Edits to a minibinder against a zinc ribbon protein

The binder covers a mixed surface on a zinc ribbon domain-containing protein from the Terrabacteria group. Part of that surface lies near the target's C-terminus, where a strand and its neighbouring loops offer hydrophobic side chains and exposed backbone. Beside it is a more polar area, rich in glutamine and charged residues. Nothing here was measured: all structures are computed, and so is every verdict on binding.

Target sequence: MKRLYRYVGPHDLRRLLDQPTPRCCIERPHDVRAWLEQSHRPGTTLYQVTVTFIIDGDERLWIADQRSEHVVCARGQAIYAAGEITFWLHQTQVDICEISNQSTGYCPEPGSWAVVTAVLERIGLPHPATWTVAYLFRRCQACETINLIKDDWFECAVCGVPLSEHWNFE

Starting binder sequence: NESPLIWPLANGPIVDINDVDSRADLDRAIAKIREGYAQAAARTSDPRERARLARRRDRLIDMLKLFPRDYKGYELLRDQ

The predicted pose of the binder on its target:
Amino acid sequence: MKRLYRYVGPHDLRRLLDQPTPRCCIERPHDVRAWLEQSHRPGTTLYQVTVTFIIDGDERLWIADQRSEHVVCARGQAIYAAGEITFWLHQTQVDICEISNQSTGYCPEPGSWAVVTAVLERIGLPHPATWTVAYLFRRCQACETINLIKDDWFECAVCGVPLSEHWNFE
Amino acid sequence: NESPLIWPLANGPIVDINDVDSRADLDRAIAKIREGYAQAAARTSDPRERARLARRRDRLIDMLKLFPRDYKGYELLRDQ
């Protein structure tokens, strides 16, 4: 089942939507190389680069500079997935060597991988079998802190109260 | 709603993510977390409590390294 994630991060970051940073819709692997060569170091035969990504409500992949906020990359809209991708560029090939659901602005579940892998397969981008890093995001009901859970430890790092085992960003 | 950005530490002081605008601010906040949890750990001889405090410290540092990027955007990345 696909879930649309709304922006749940700090309200003040939405002001960046007034002058949004560039993004690129990726329809095929060449689009990645073209965007990165336009934006990065030309002339190297081999390099890695990390970008911000989202999957929008039309199941399109958008990438932006790593320093761009997910909410800006998404133009403030709800999304199916968000995180970071590290591309490995060599000769004529573009591979994904790292991919994560790291976005505290949207707090997407690891289960969003189902949408991500379907989109990457449609584009034809080689990629890992699943997230190379996955986070569970949980809001503490007592202090409202967003916790990043990797080790099946469901306790708020700030206040010590138990965290929900279910996604809780309504 | 400011509560997700204000973190009371185990030793009483707070970390306010709104105050983290640079790499130097990040380093100071990390040092504050390490010191606060070292003080809390010094007050107990229970190894389970010490381990729990270390886990909370480490998760807070991980979150702090990620949250300013997501909350403050490219200011911290630009300084690197």

The 80-residue binder makes most of its starting contacts through its second helix. Every edit is to the binder, and each candidate is built from the running best and compared with it.

1. What does R56K + G73N do to the starting design? The modelled interaction gets weaker. R56, in the second helix, lies against target W153 and A157 and hydrogen bonds to the backbone of target A157 and V158. Lysine keeps the charge and the side-chain contact but loses those bonds, plausibly because its single amino group cannot span the backbone as arginine's broad tip does. In the loop after the helix, G73 only grazes target E69, and asparagine finds no lasting partner. Binder R78 also leaves target R67. Neither edit can be blamed separately, and both are dropped.

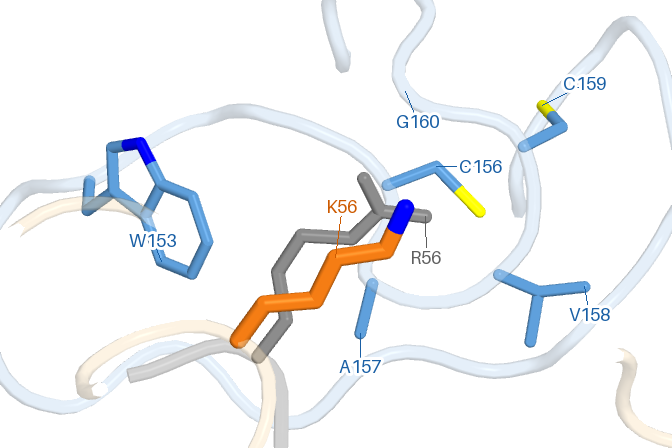
R56K beside target W153, A157 and V158, with the old side chain in gray, the new one in orange and target residues in blue. These views use one predicted model apiece and draw its polar contacts as dashes; the discussion ignores those that don't recur across predictions.

2. How does R69Y + R78E fare? The pair is predicted to be harmless, with no clear gain. R69, late in the second helix, forms a salt bridge with target E84 and a hydrogen bond to the backbone of target Q66. Tyrosine hydrogen bonds to both residues and rests against E84, so a neutral polar group may serve here. In the binder's tail, R78 lies against the like-charged target R67, but glutamate forms no lasting contact in its place. The starting design remains the running best.

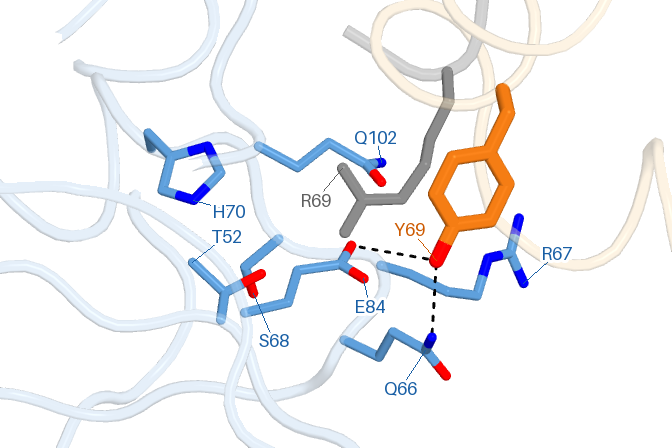
R69Y with target Q66, R67, E84 and Q102.

3. What comes of P8I + Y74E? Predicted affinity is much lower, and the binder can no longer be placed reliably. P8, in the first strand, only brushes target V158, while Y74, in the loop after the second helix, rests on target R67 and S68. Glutamate might seem a good partner for arginine, but it gives up the ring's broad surface. Losing proline could also loosen the binder's backbone. Either or both may be responsible, and neither is kept.

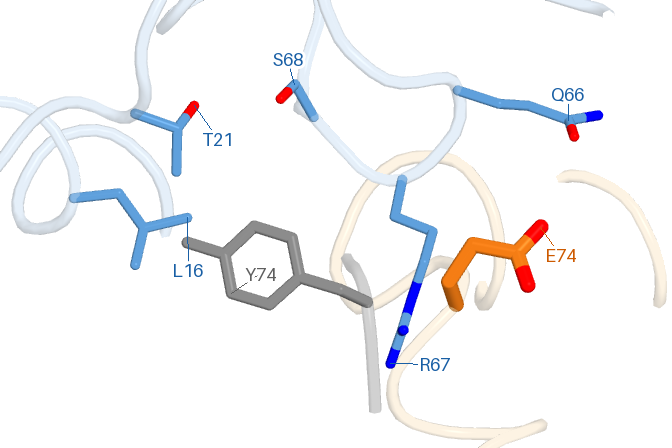
Y74E, laid onto the earlier design's pose, near target Q66, R67 and S68.

4. What is the effect of Y71R? It is predicted to be very harmful, leaving no dependable model of the complex. Y71 sits at the end of the second helix against target P10. Aromatic rings pair well with proline's flat, nonpolar ring, and a flexible, charged arginine is probably a poor substitute, especially with target R67 nearby. Tyrosine stays.

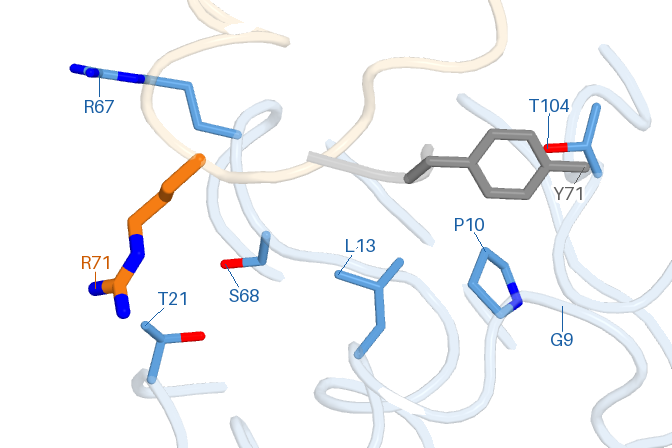
Y71R, laid onto the earlier design's pose, near target P10, L13, R67 and T104.

5. What happens with R56F? The modelled interaction gets far weaker, and the binding mode becomes uncertain. Phenylalanine could in principle cover target W153 and A157, but it has no charge and cannot donate hydrogen bonds to the target backbone. Together with the lysine candidate, this suggests that the position favors arginine's combination of reach, flexibility and a polar tip. The edit is discarded.

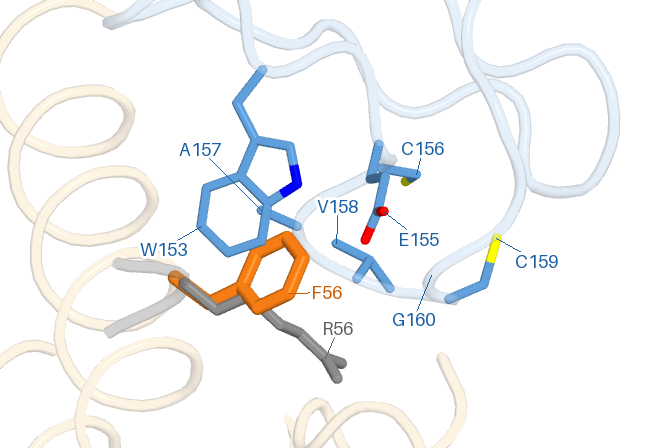
R56F with target W153, E155, A157 and V158.

6. Where does K72E leave the design? Predicted affinity is lower. K72, at the end of the second helix, hardly reaches target L13, and glutamate has no consistent contact. Yet the pose shifts: binder R69 loses its salt bridge to target E84, binder F67 leaves target I146, and binder R59 loses its bond to the backbone of target L148. Binder Y71 now meets target R67. The charge reversal may act indirectly, since the local contacts do not explain the shift. Lysine is retained.

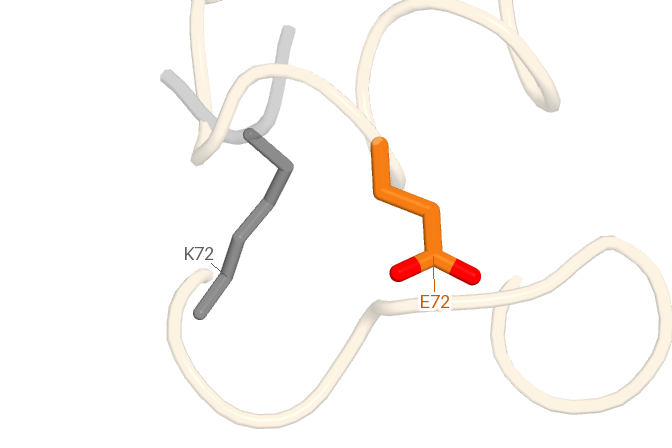
K72E, with the old binder laid onto the new pose and no target residue close enough to draw.

7. What about R55D? The edit is predicted to be very harmful, and no reliable placement emerges. R55, in the second helix, lies against target W153. Arginine's long chain and flat, positive tip suit a tryptophan ring. Aspartate is short, and its negative charge is probably unwelcome near target D151 and E155. The running best is unchanged.

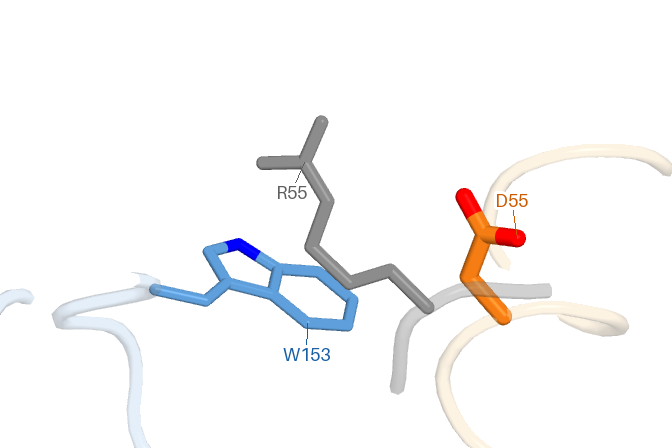
R55D next to target W153.

8. How does the design respond to M63L? Predicted affinity falls sharply. M63, midway along the second helix, touches target L148, whereas leucine touches target I146 instead. Binder Y71 comes away from target P10 and binder R78 from target R67, although binder Y37 gains a bond to the backbone of target A157. Both residues at position 63 are hydrophobic, so shape is the likely issue: branched leucine may not settle where the slender, flexible methionine does. Methionine stays.

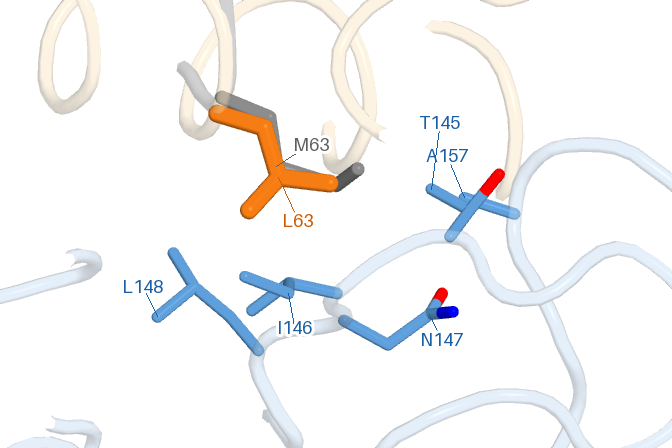
M63L among target I146, N147, L148 and A157.

9. What does P68A change? The modelled interaction gets stronger. Neither residue has a lasting target contact, so the effect is presumably indirect. Proline lacks the backbone NH that a helix uses for hydrogen bonding, and alanine may let this part of the second helix sit more comfortably. Binder M63 gains contact with target A157, and binder R69 bonds to target Q102. Binder R56 trades its bonds to the target backbone for a salt bridge with target E155, so those bonds are not required in every good pose. Binder R59 also loses its bond to the backbone of target L148. This candidate becomes the running best.

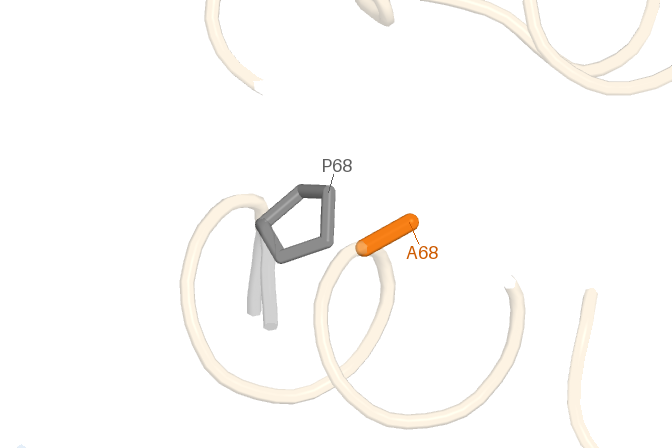
P68A, with no target residue close enough to draw.

10. How does L60S + D70E compare with that design? Predicted affinity is lower. Both positions are in the second helix. L60 covers target A157 and V158, while the small, polar serine scarcely reaches A157. Glutamate at 70 keeps aspartate's hydrogen bonds to target T104 and touches target S103, but loses the bond to target Q102. Binder R56 and R59 regain their bonds to the target backbone, yet binder L5, W7 and R52 each lose contact. Reduced hydrophobic cover is a plausible cause, though the edits are not separated. Neither is carried forward.

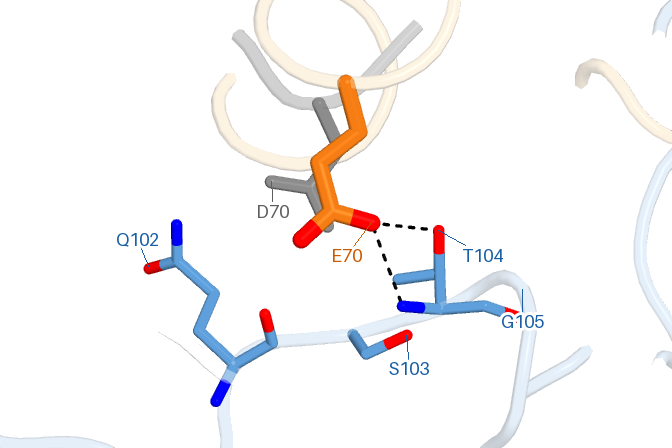
D70E with target Q102, S103, T104 and G105.

11. What follows from E2R? The modelled interaction is essentially unchanged. E2, in the binder's N-terminal loop, lies close to the like-charged target E144. Arginine removes that pairing, but its hydrogen bond with E144 involves backbone, and no salt bridge forms. A charge at a probably mobile chain end may count for little. Glutamate stays.

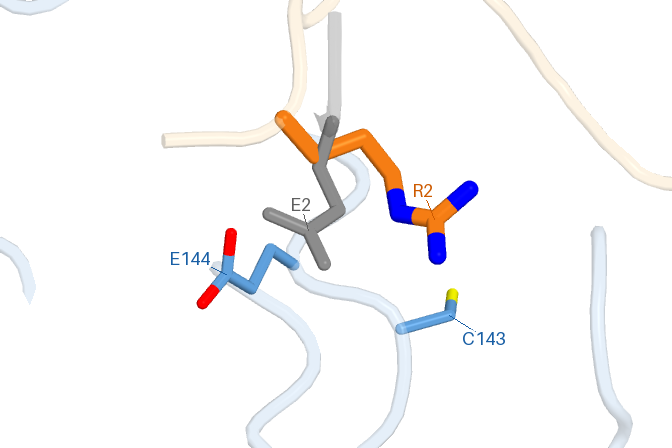
E2R near target C143 and E144.

12. What is the result of P4F + P13A? The pair is predicted to be helpful. In the N-terminal loop, P4 touches target P10 and I146. Phenylalanine keeps both contacts and extends to target G9 and E144, as might be expected of a larger ring on this partly hydrophobic patch. Position 13, in the second strand, has no lasting target contact before or after. Binder E2 now meets target H11, and binder Y37 bonds to the backbone of target A157. Binder R56 loses its salt bridge, and binder Y71 a bond to target T104. F4 offers the more visible explanation, but A13 could contribute through the fold. Both enter the running best.

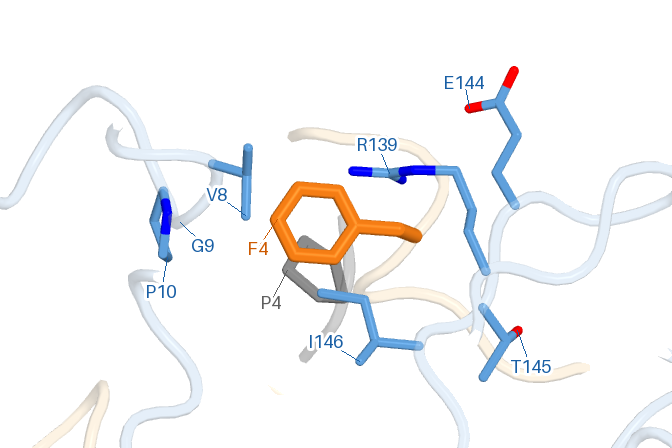
P4F with target G9, P10, E144 and I146.

13. How does D70H turn out? Predicted affinity stays about level. Like aspartate, histidine rests against target T104 and hydrogen bonds to it, and it also touches target Q102. Elsewhere, binder E2 loses some contact with target H11, and binder Y74 loses a bond to target Q66. Negative charge therefore seems unnecessary at position 70. Aspartate remains.

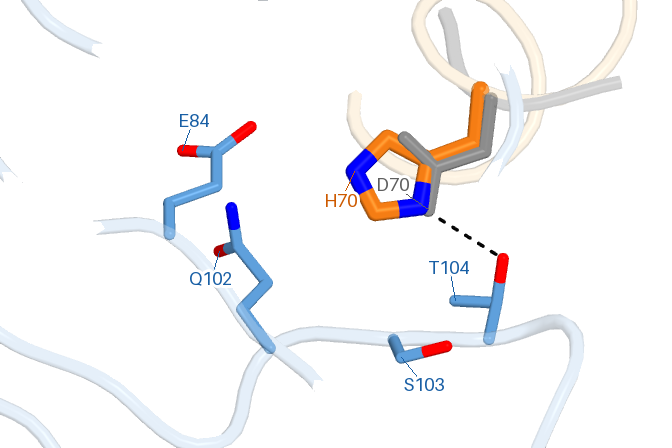
D70H with target E84, Q102, S103 and T104.

14. What difference does E2D make? It is predicted to be harmless, but no improvement. E2 now lies against target P10 and H11 and bonds to the backbone of H11. The shorter aspartate preserves all this and adds a bond to the histidine side chain, while binder M63 loses touch with target A157. Either acid appears to fit, and the running best stands.

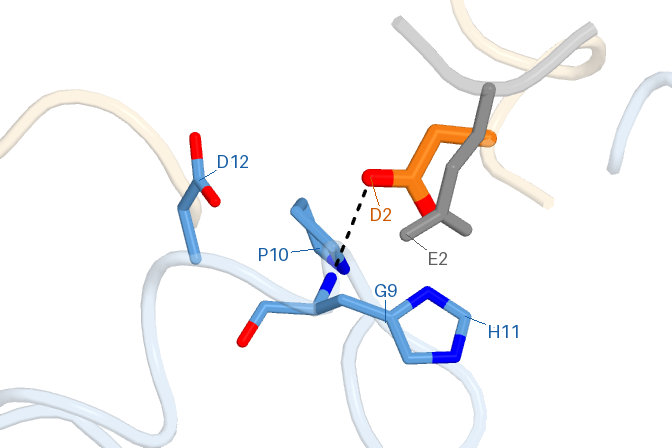
E2D beside target P10, H11 and D12.

15. What happens under E2R + L5E? The modelled interaction gets weaker. Arginine gives up E2's contacts with target P10 and H11. Further along the same loop, glutamate still touches target P10 as L5 does, but puts a charge against a nonpolar ring. Binder Y74 loses its bond to target Q66. The earlier tolerance of E2R points toward L5E, but E2 had no contact with H11 in that design, so either edit could matter. Both are dropped.

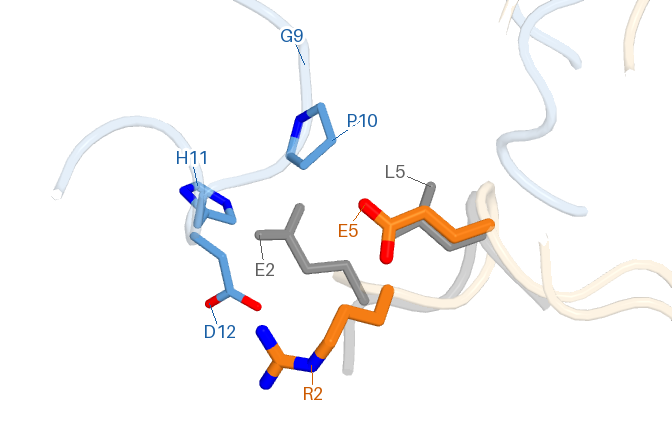
E2R + L5E near target G9, P10, H11 and D12.

16. What does E2V + L60K bring? Predicted affinity is far lower. Valine loses E2's contacts with target P10 and H11. Lysine still touches target A157, but brings a charge to a spot that leucine covers with hydrocarbon. Binder Y37 and Y74 lose their bonds to target A157 and Q66, respectively, though binder Y71 regains one to target T104. Both candidates with a polar residue at 60 do worse, which suggests a hydrophobic preference, but each includes a second edit. This pair is not kept.

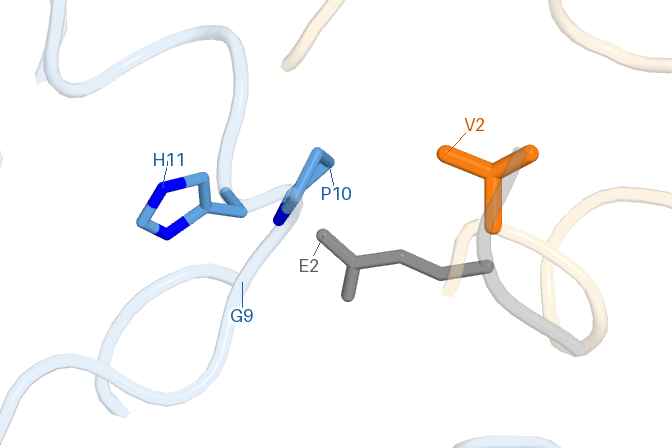
E2V near target G9, P10 and H11.

The best design overall is candidate 12, which carries P4F + P13A + P68A. Its predicted affinity is far higher than that of the start, and its interface is modelled with confidence.

Final binder sequence: NESFLIWPLANGAIVDINDVDSRADLDRAIAKIREGYAQAAARTSDPRERARLARRRDRLIDMLKLFARDYKGYELLRDQ

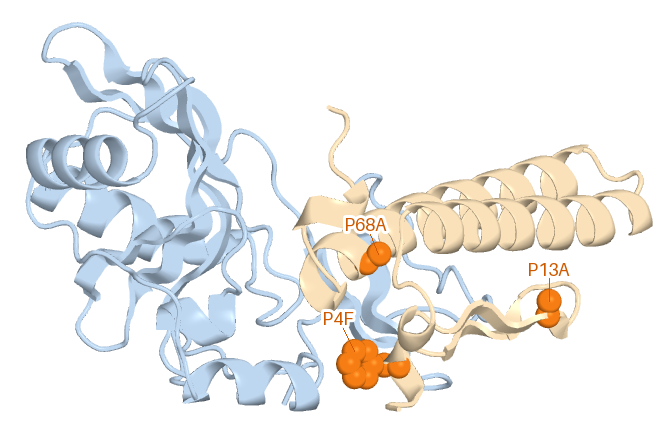
The whole final complex, with the target in pale blue, the binder in pale orange and side chains that differ from the start as orange spheres.

So what does this target want from a binder? Around target W153 and A157, the predictions favor arginine at binder positions 55 and 56. In the final model, R55 pairs with target D151 and R56 reaches the target backbone, supported by binder R52 and R59, which were never varied. Next to them, the models favor flexible methionine at 63 and, less certainly, hydrophobic leucine at 60.

Around target G9 and P10, the predictions favor aromatic rings: tyrosine at binder position 71 and probably phenylalanine at 4. Alanine is preferred to proline at 68, and accompanies F4 at 13. Binder positions 2, 69 and 70 accept some other polar side chains without gain. The predictions argue against aspartate at 55, phenylalanine at 56, leucine at 63, arginine at 71 and glutamate at 72, and, on the evidence of paired edits only, against giving up binder L5, P8 or Y74.